Side-chain replacements in a minibinder against a DUF2141 protein

The target was a DUF2141 domain-containing protein from Pseudomonas.

Target sequence: MKRLPLCVFGLIWTLGHAHAADLNVTFTDIEEAKGELLVAVFASADAWDNDKPLEASAHIPVTGTTVQHTFKNLKPGTYAVSVIRDANGNQKLDTNFIGMPTEQYGYSQNPPLKMRKATFEETRFELNDSIQAITIKLR

Starting binder sequence: SEEEERRRLYRRARRRYKPRGLEEEFRRAFDFYFRFAKRNGINVEEYIDFQFHLLRIKRKFYNQ

Structure prediction before any mutation:
């Protein structure tokens, strides 16, 4: 007699397709059309806290007081975004610190300004089929 | 004392963010942030952590 074939199918239940999602980010309140946005996307609290590799990143010319960017093919999940405007765009750490803290920055969820690094909990949002766009104010 | 606080926070920041090859730049940034926070009555440790978070983001784009 045959053994039951277990090939099943590892029936990984085909959970309904894990959708790859696009995240559209609108960056607003940019002081002037100069420099570049440095945008970092973190996929976990550990990455946020411990400088783990970014899930996605973008280096975007500032062409106006509002800039949009789309991160394509992200897995559904929890994310946080951090952005800095580098007004000079010289691609080096500037040793002239007089400009600090004048560089604009922002975080997803636009938490209140407290002159501290925002927490992952203050910045996190869910990306799935029903959440495709966010707005980040530069401050 | 303020100098004892500065030294403690400097060692903490350096251990956590490891400047590797940018020691003078790190020291200048730290000294600026420390003085800025003190002058403005801002929590010094939190402000330093905040600023080095932003600097680490810059480094991911410019000098890995």

All structures and effects on binding described here were computed from a model's assessment of the interface, and none was measured.

1. The first step made the replacements H53W, I57F and K60F in binder helix 3. H53 had hydrogen-bonded to target S82 and touched Y107 and K117, I57 had met target I84, and K60 had paired with target D51 and touched target L54. Compared with the starting design, this binder showed a predicted loss of affinity. It could not be placed reliably on the target, so crowding by three larger aromatic groups remained only a possible cause.

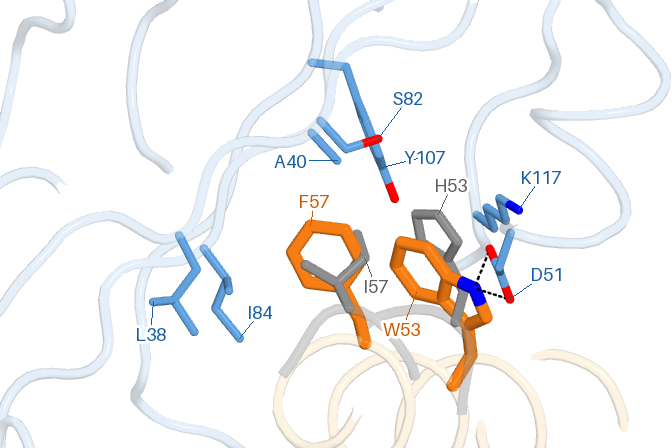
I57F and H53W near target A40, S82, I84 and Y107, with old side chains in gray, new ones in orange and target residues in blue. Here and below, any dashes link polar atoms that lie close in one sampled model; the description keeps to bonds found in a majority of the models.

2. E46D and Y47S shortened two helix 3 residues that had rested on target R116 and M115, respectively. The pair was flagged for a large predicted loss of affinity. No dependable bound structure emerged, although the shorter side chains may have failed to reach this target loop.

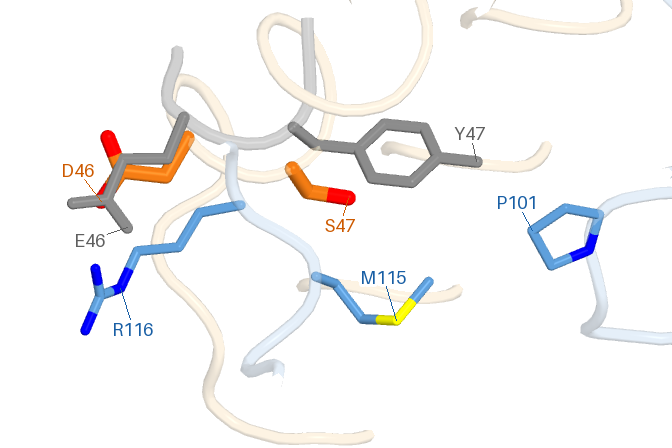
E46D and Y47S near target P101, M115 and R116.

3. F36L removed a helix 2 ring that had only grazed target M115. After this replacement, the binder was expected to lose affinity relative to the starting design. Leucine kept no steady target contact, while binder K58 gained a salt bridge to target D86. These contacts did not readily explain the loss.

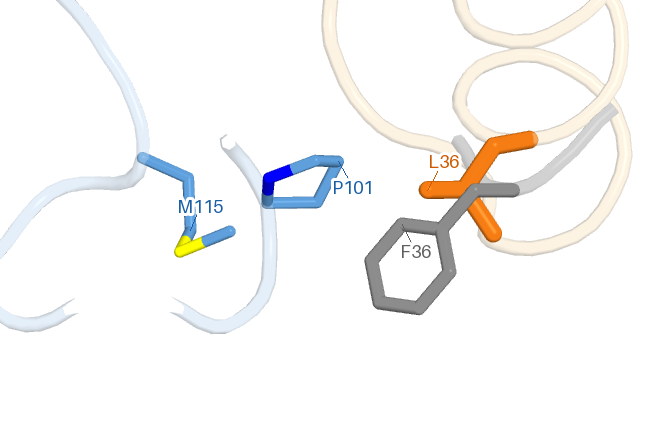
F36L near target P101 and M115.

4. F36Y added a hydroxyl to that same ring, and H53F replaced the histidine lying against target S82, Y107 and K117. Together they produced tighter predicted binding and were carried forward. Y36 had no steady partner, but F53 met target F42, W48 and K117, and binder Y33 reached target I98. A nonpolar ring among aromatic neighbours may have outweighed the lost hydrogen bond to S82, though neither replacement was tested alone.

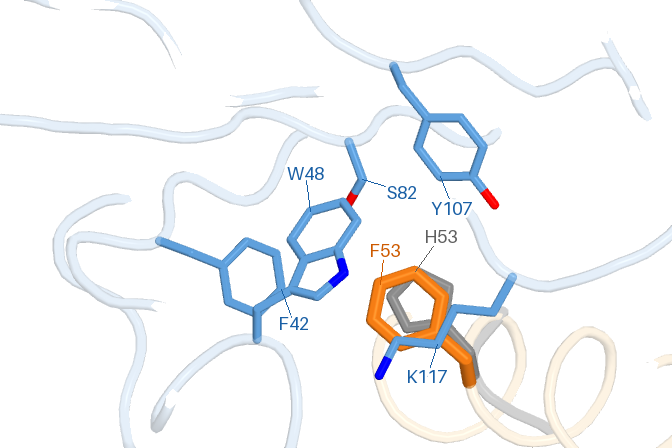
H53F among target F42, W48, S82, Y107 and K117.

5. Q51M replaced a helix 3 glutamine that had made no lasting contact with the target. Predicted affinity improved, and the replacement was kept. Methionine lay against target M100 and P101. Binder Y33 shifted from target I98 to P101, and binder F50 and L54 gained contact with target M115 and M100, respectively. The flexible, nonpolar chain probably covered a hydrophobic patch that glutamine had left unused.

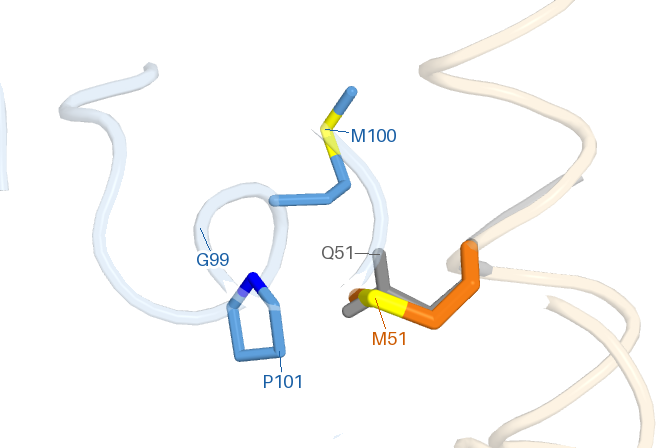
Q51M beside target G99, M100 and P101.

6. F53E put a carboxylate where the ring had touched target F42, W48 and K117. Compared with the best design so far, this binder showed a computed loss of affinity. Glutamate formed a salt bridge with K117 but left both aromatic residues, suggesting that the charge pair could not repay the lost nonpolar packing.

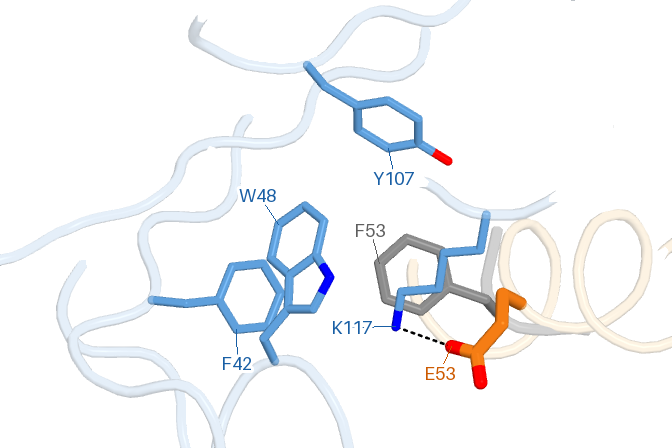
F53E near target F42, W48, Y107 and K117.

7. M51L exchanged the methionine on target M100 and P101 for a branched side chain. The prediction flagged a loss of affinity. Leucine only brushed those residues, and binder F50 and R56 lost their packing against target M115 and D51. The position apparently needed methionine's reach as well as its hydrophobicity.

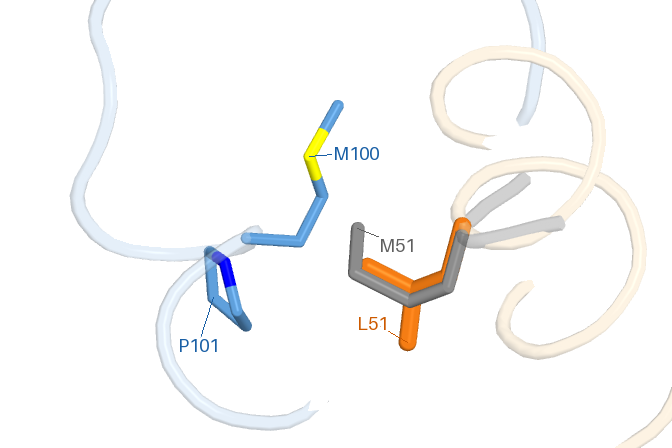
M51L beside target M100 and P101.

8. This step combined Y33L in helix 2 with F50V and K60H in helix 3. Y33 had hydrogen-bonded to the backbone of target F97 and touched P101. F50 had covered target Y105, M115, R116 and K117, and K60 had paired with target D51 and touched target L54. After these replacements, the binder was expected to gain affinity, and all three were carried forward. L33 retained target P101, V50 lost only target M115, and H60 retained target L54 without the salt bridge. Binder Y36 now reached target P101 and binder F53 added target S82 and Y107, although some contacts elsewhere lapsed. Smaller side chains may have let their neighbours settle closer, but the gain could not be assigned to any one of them.

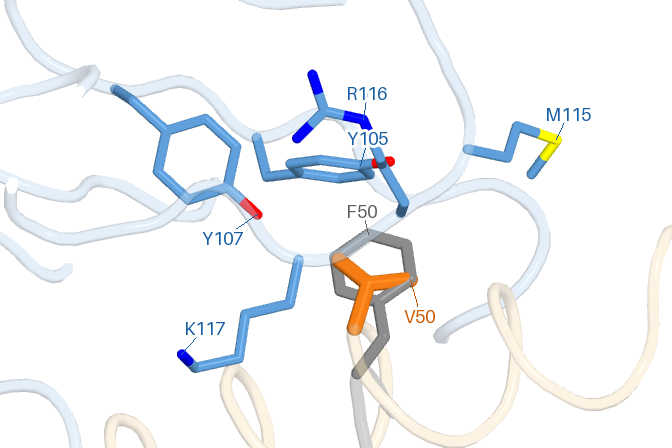
F50V near target Y105, Y107, M115, R116 and K117.

9. K58W replaced a helix 3 lysine that had formed salt bridges with target D86 and E103, hydrogen-bonded to N96, and lain along L38, I84 and M100. It produced much weaker predicted binding. Tryptophan kept L38 and N96 and engaged the target loop from N90 to L93, but both salt bridges were gone. The new packing probably could not substitute for a positive charge between two acids.

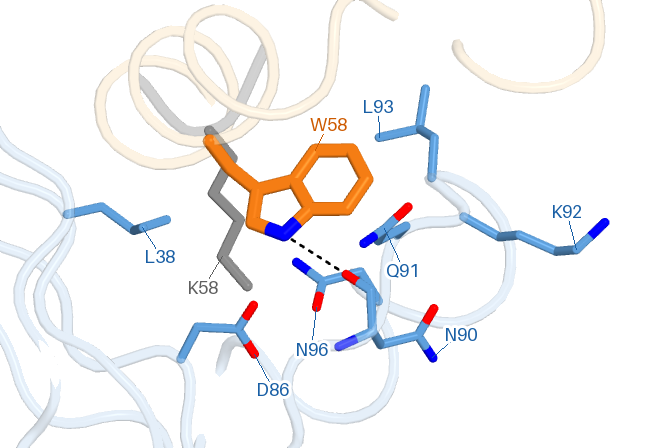
K58W near target L38, D86, N90, L93 and N96.

10. E25I in helix 2 accompanied F53Y and L54V in helix 3. E25 had touched target D94, F53 had occupied the site around target F42, W48 and Y107, and binder L54 had rested on target I84, M100 and Y105. Predicted affinity worsened sharply. I25 added target F97, but Y53 hydrogen-bonded to target S82 while leaving its aromatic partners, and V54 lost target Y105. Poorer packing along helix 3 was a plausible cause, with each replacement's share unknown.

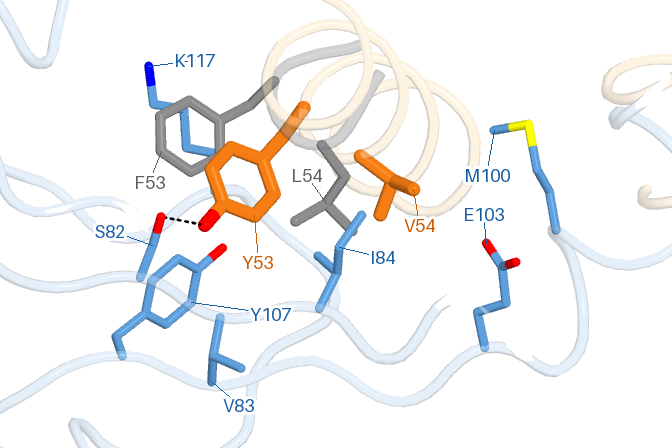
F53Y and L54V near target S82, I84, M100, Y107 and K117.

11. F32I replaced a helix 2 ring that had spanned target F97, I98 and P101. It was flagged for a large computed loss of affinity. Isoleucine merely skimmed I98, binder R28 left target F97, and binder K58 lost its hydrogen bond to target N96. The broad ring seemed to anchor the binder on this target helix in a way that a smaller, branched group could not.

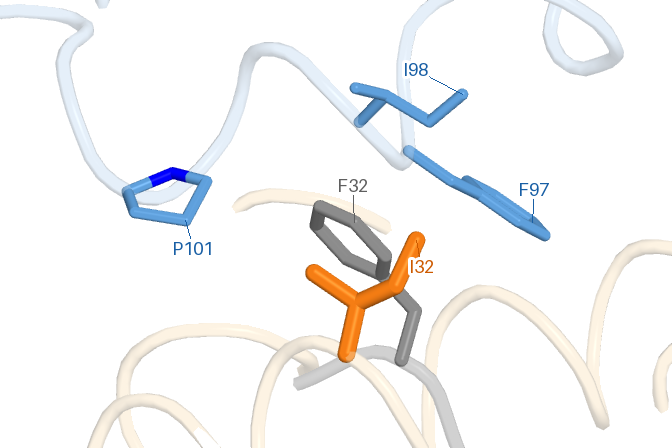
F32I beside target F97, I98 and P101.

12. L22F in a binder loop and D49L in helix 3 altered residues in marginal contact with target L93 and K117, respectively. After this step, the binder was expected to lose affinity relative to the best design so far. F22 found no steady partner and L49 still only grazed K117, while binder L54, L55 and R59 lost interactions with target M100, F97 and D51, respectively. The added nonpolar bulk appeared to unsettle existing contacts without supplying its own.

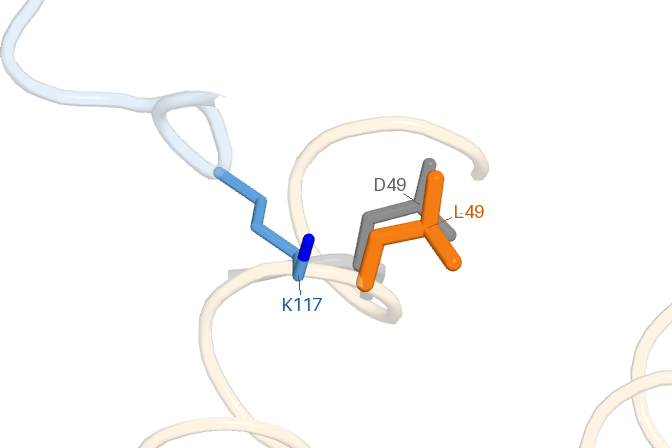
Binder D49L near target K117.

13. K58V shortened the lysine that bridged target D86 and E103 and hydrogen-bonded to N96. The result was weaker modelled binding. Valine still touched target L38 and N96 but made none of those polar interactions. As with tryptophan, the missing charge was the likely cost, and the milder penalty may have reflected a side chain that was easier to accommodate.

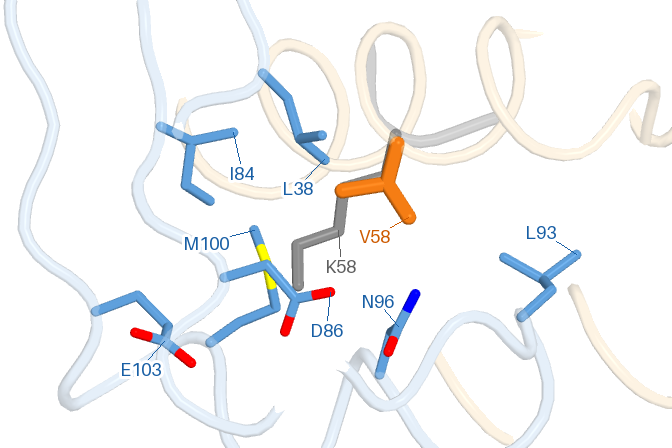
K58V near target L38, D86, N96 and E103.

14. R28T in helix 2, I42L in a loop and F53M in helix 3 changed residues that had contacted target F97, M115 and the aromatic site, respectively. Computed affinity fell steeply. T28 and L42 kept their partners, while M53 held target F42, W48 and K117 but lost S82 and Y107. Binder R16 also approached the like-charged target K117. Incomplete filling and repulsion may both have contributed, but no replacement was isolated.

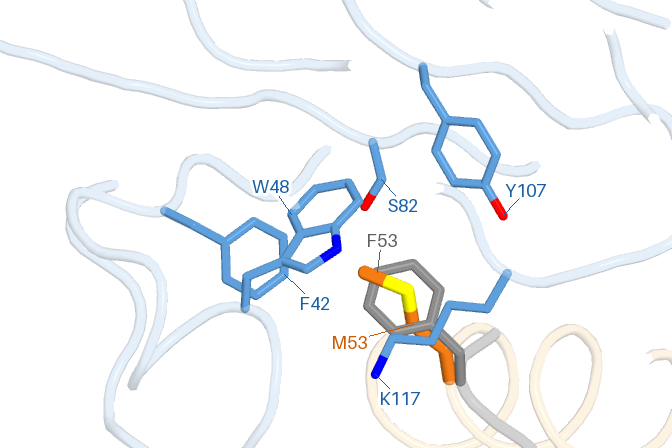
F53M among target F42, W48, S82, Y107 and K117.

15. R28Y, F32G and L55S changed three binder residues that had all touched target F97, with F32 also covering target I98 and P101, and L55 target M100. Compared with the best design so far, this binder showed a large predicted loss of affinity. Y28 and G32 made no steady contact, and S55 kept only F97. The result was consistent with the earlier loss of the F32 ring, and glycine may also have destabilized helix 2.

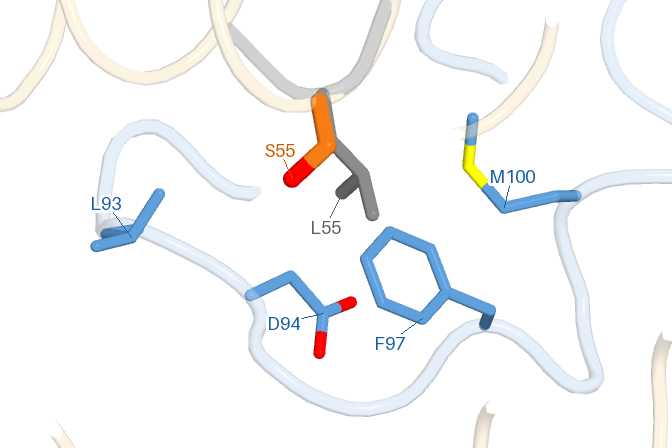
L55S near target L93, D94, F97 and M100.

16. F53W and L55Y enlarged the helix 3 residues lying in the aromatic site and on target F97 and M100, respectively. The prediction flagged a large loss of affinity. Both kept their partners, with W53 adding a hydrogen bond to target D51 and Y55 reaching target L93. However, binder R28, L33 and R56 lost contacts with target F97, P101 and A47, respectively. Extra bulk may have displaced neighbours, but the contacts did not explain the size of the loss.

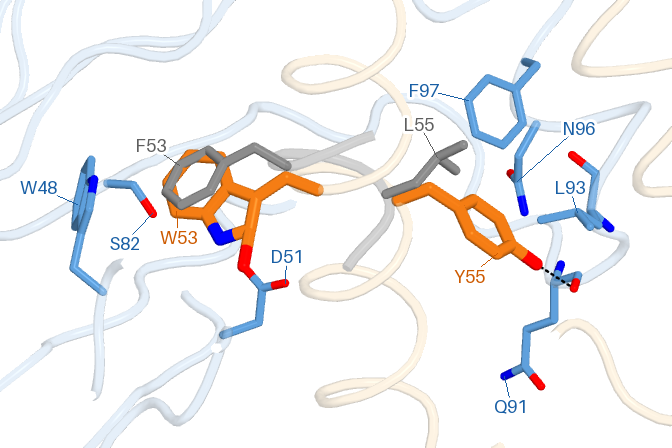
F53W and L55Y near target W48, D51, S82, L93 and F97.

The best design overall came from step 8 and carried Y33L, F36Y, F50V, Q51M, H53F and K60H. It was predicted to bind far better than the starting design, with a confidently modelled interface.

Final binder sequence: SEEEERRRLYRRARRRYKPRGLEEEFRRAFDFLFRYAKRNGINVEEYIDVMFFLLRIKRHFYNQ

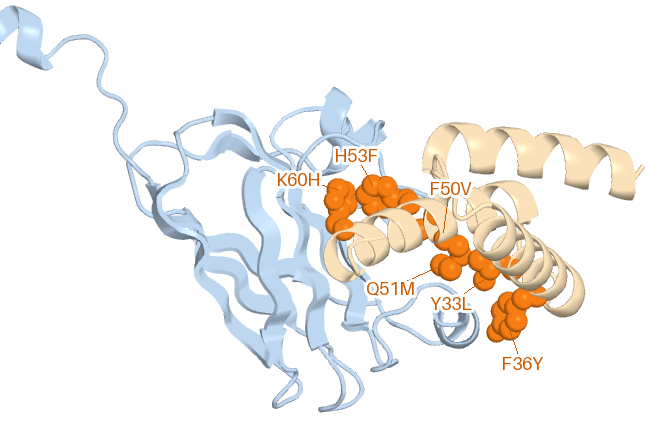
The final complex, with the target in pale blue, the binder in pale orange and side chains that differ from the start as orange spheres.

Taken together, the predictions favored a closely fitted nonpolar face on helices 2 and 3, joined by a well-placed positive charge. Single replacements supported a broad ring at binder position 32 against target F97, I98 and P101, and a long, flexible methionine at 51 against target M100. They also supported phenylalanine over an acid at 53, beside target F42 and W48, and lysine at 58 between target D86 and E103. An aromatic residue at 36 fared better than leucine, for less evident reasons.

Combined replacements gave weaker support for keeping binder E46, Y47, L54 and L55, and showed that smaller nonpolar residues could be accommodated at 33 and 50. The predictions disfavored removing the charge at 58 or shrinking the side chain at 32, as well as every combination that put tryptophan, tyrosine or methionine at 53. In that aromatic site, they favored preserving nonpolar packing over trading it for a salt bridge or hydrogen bond.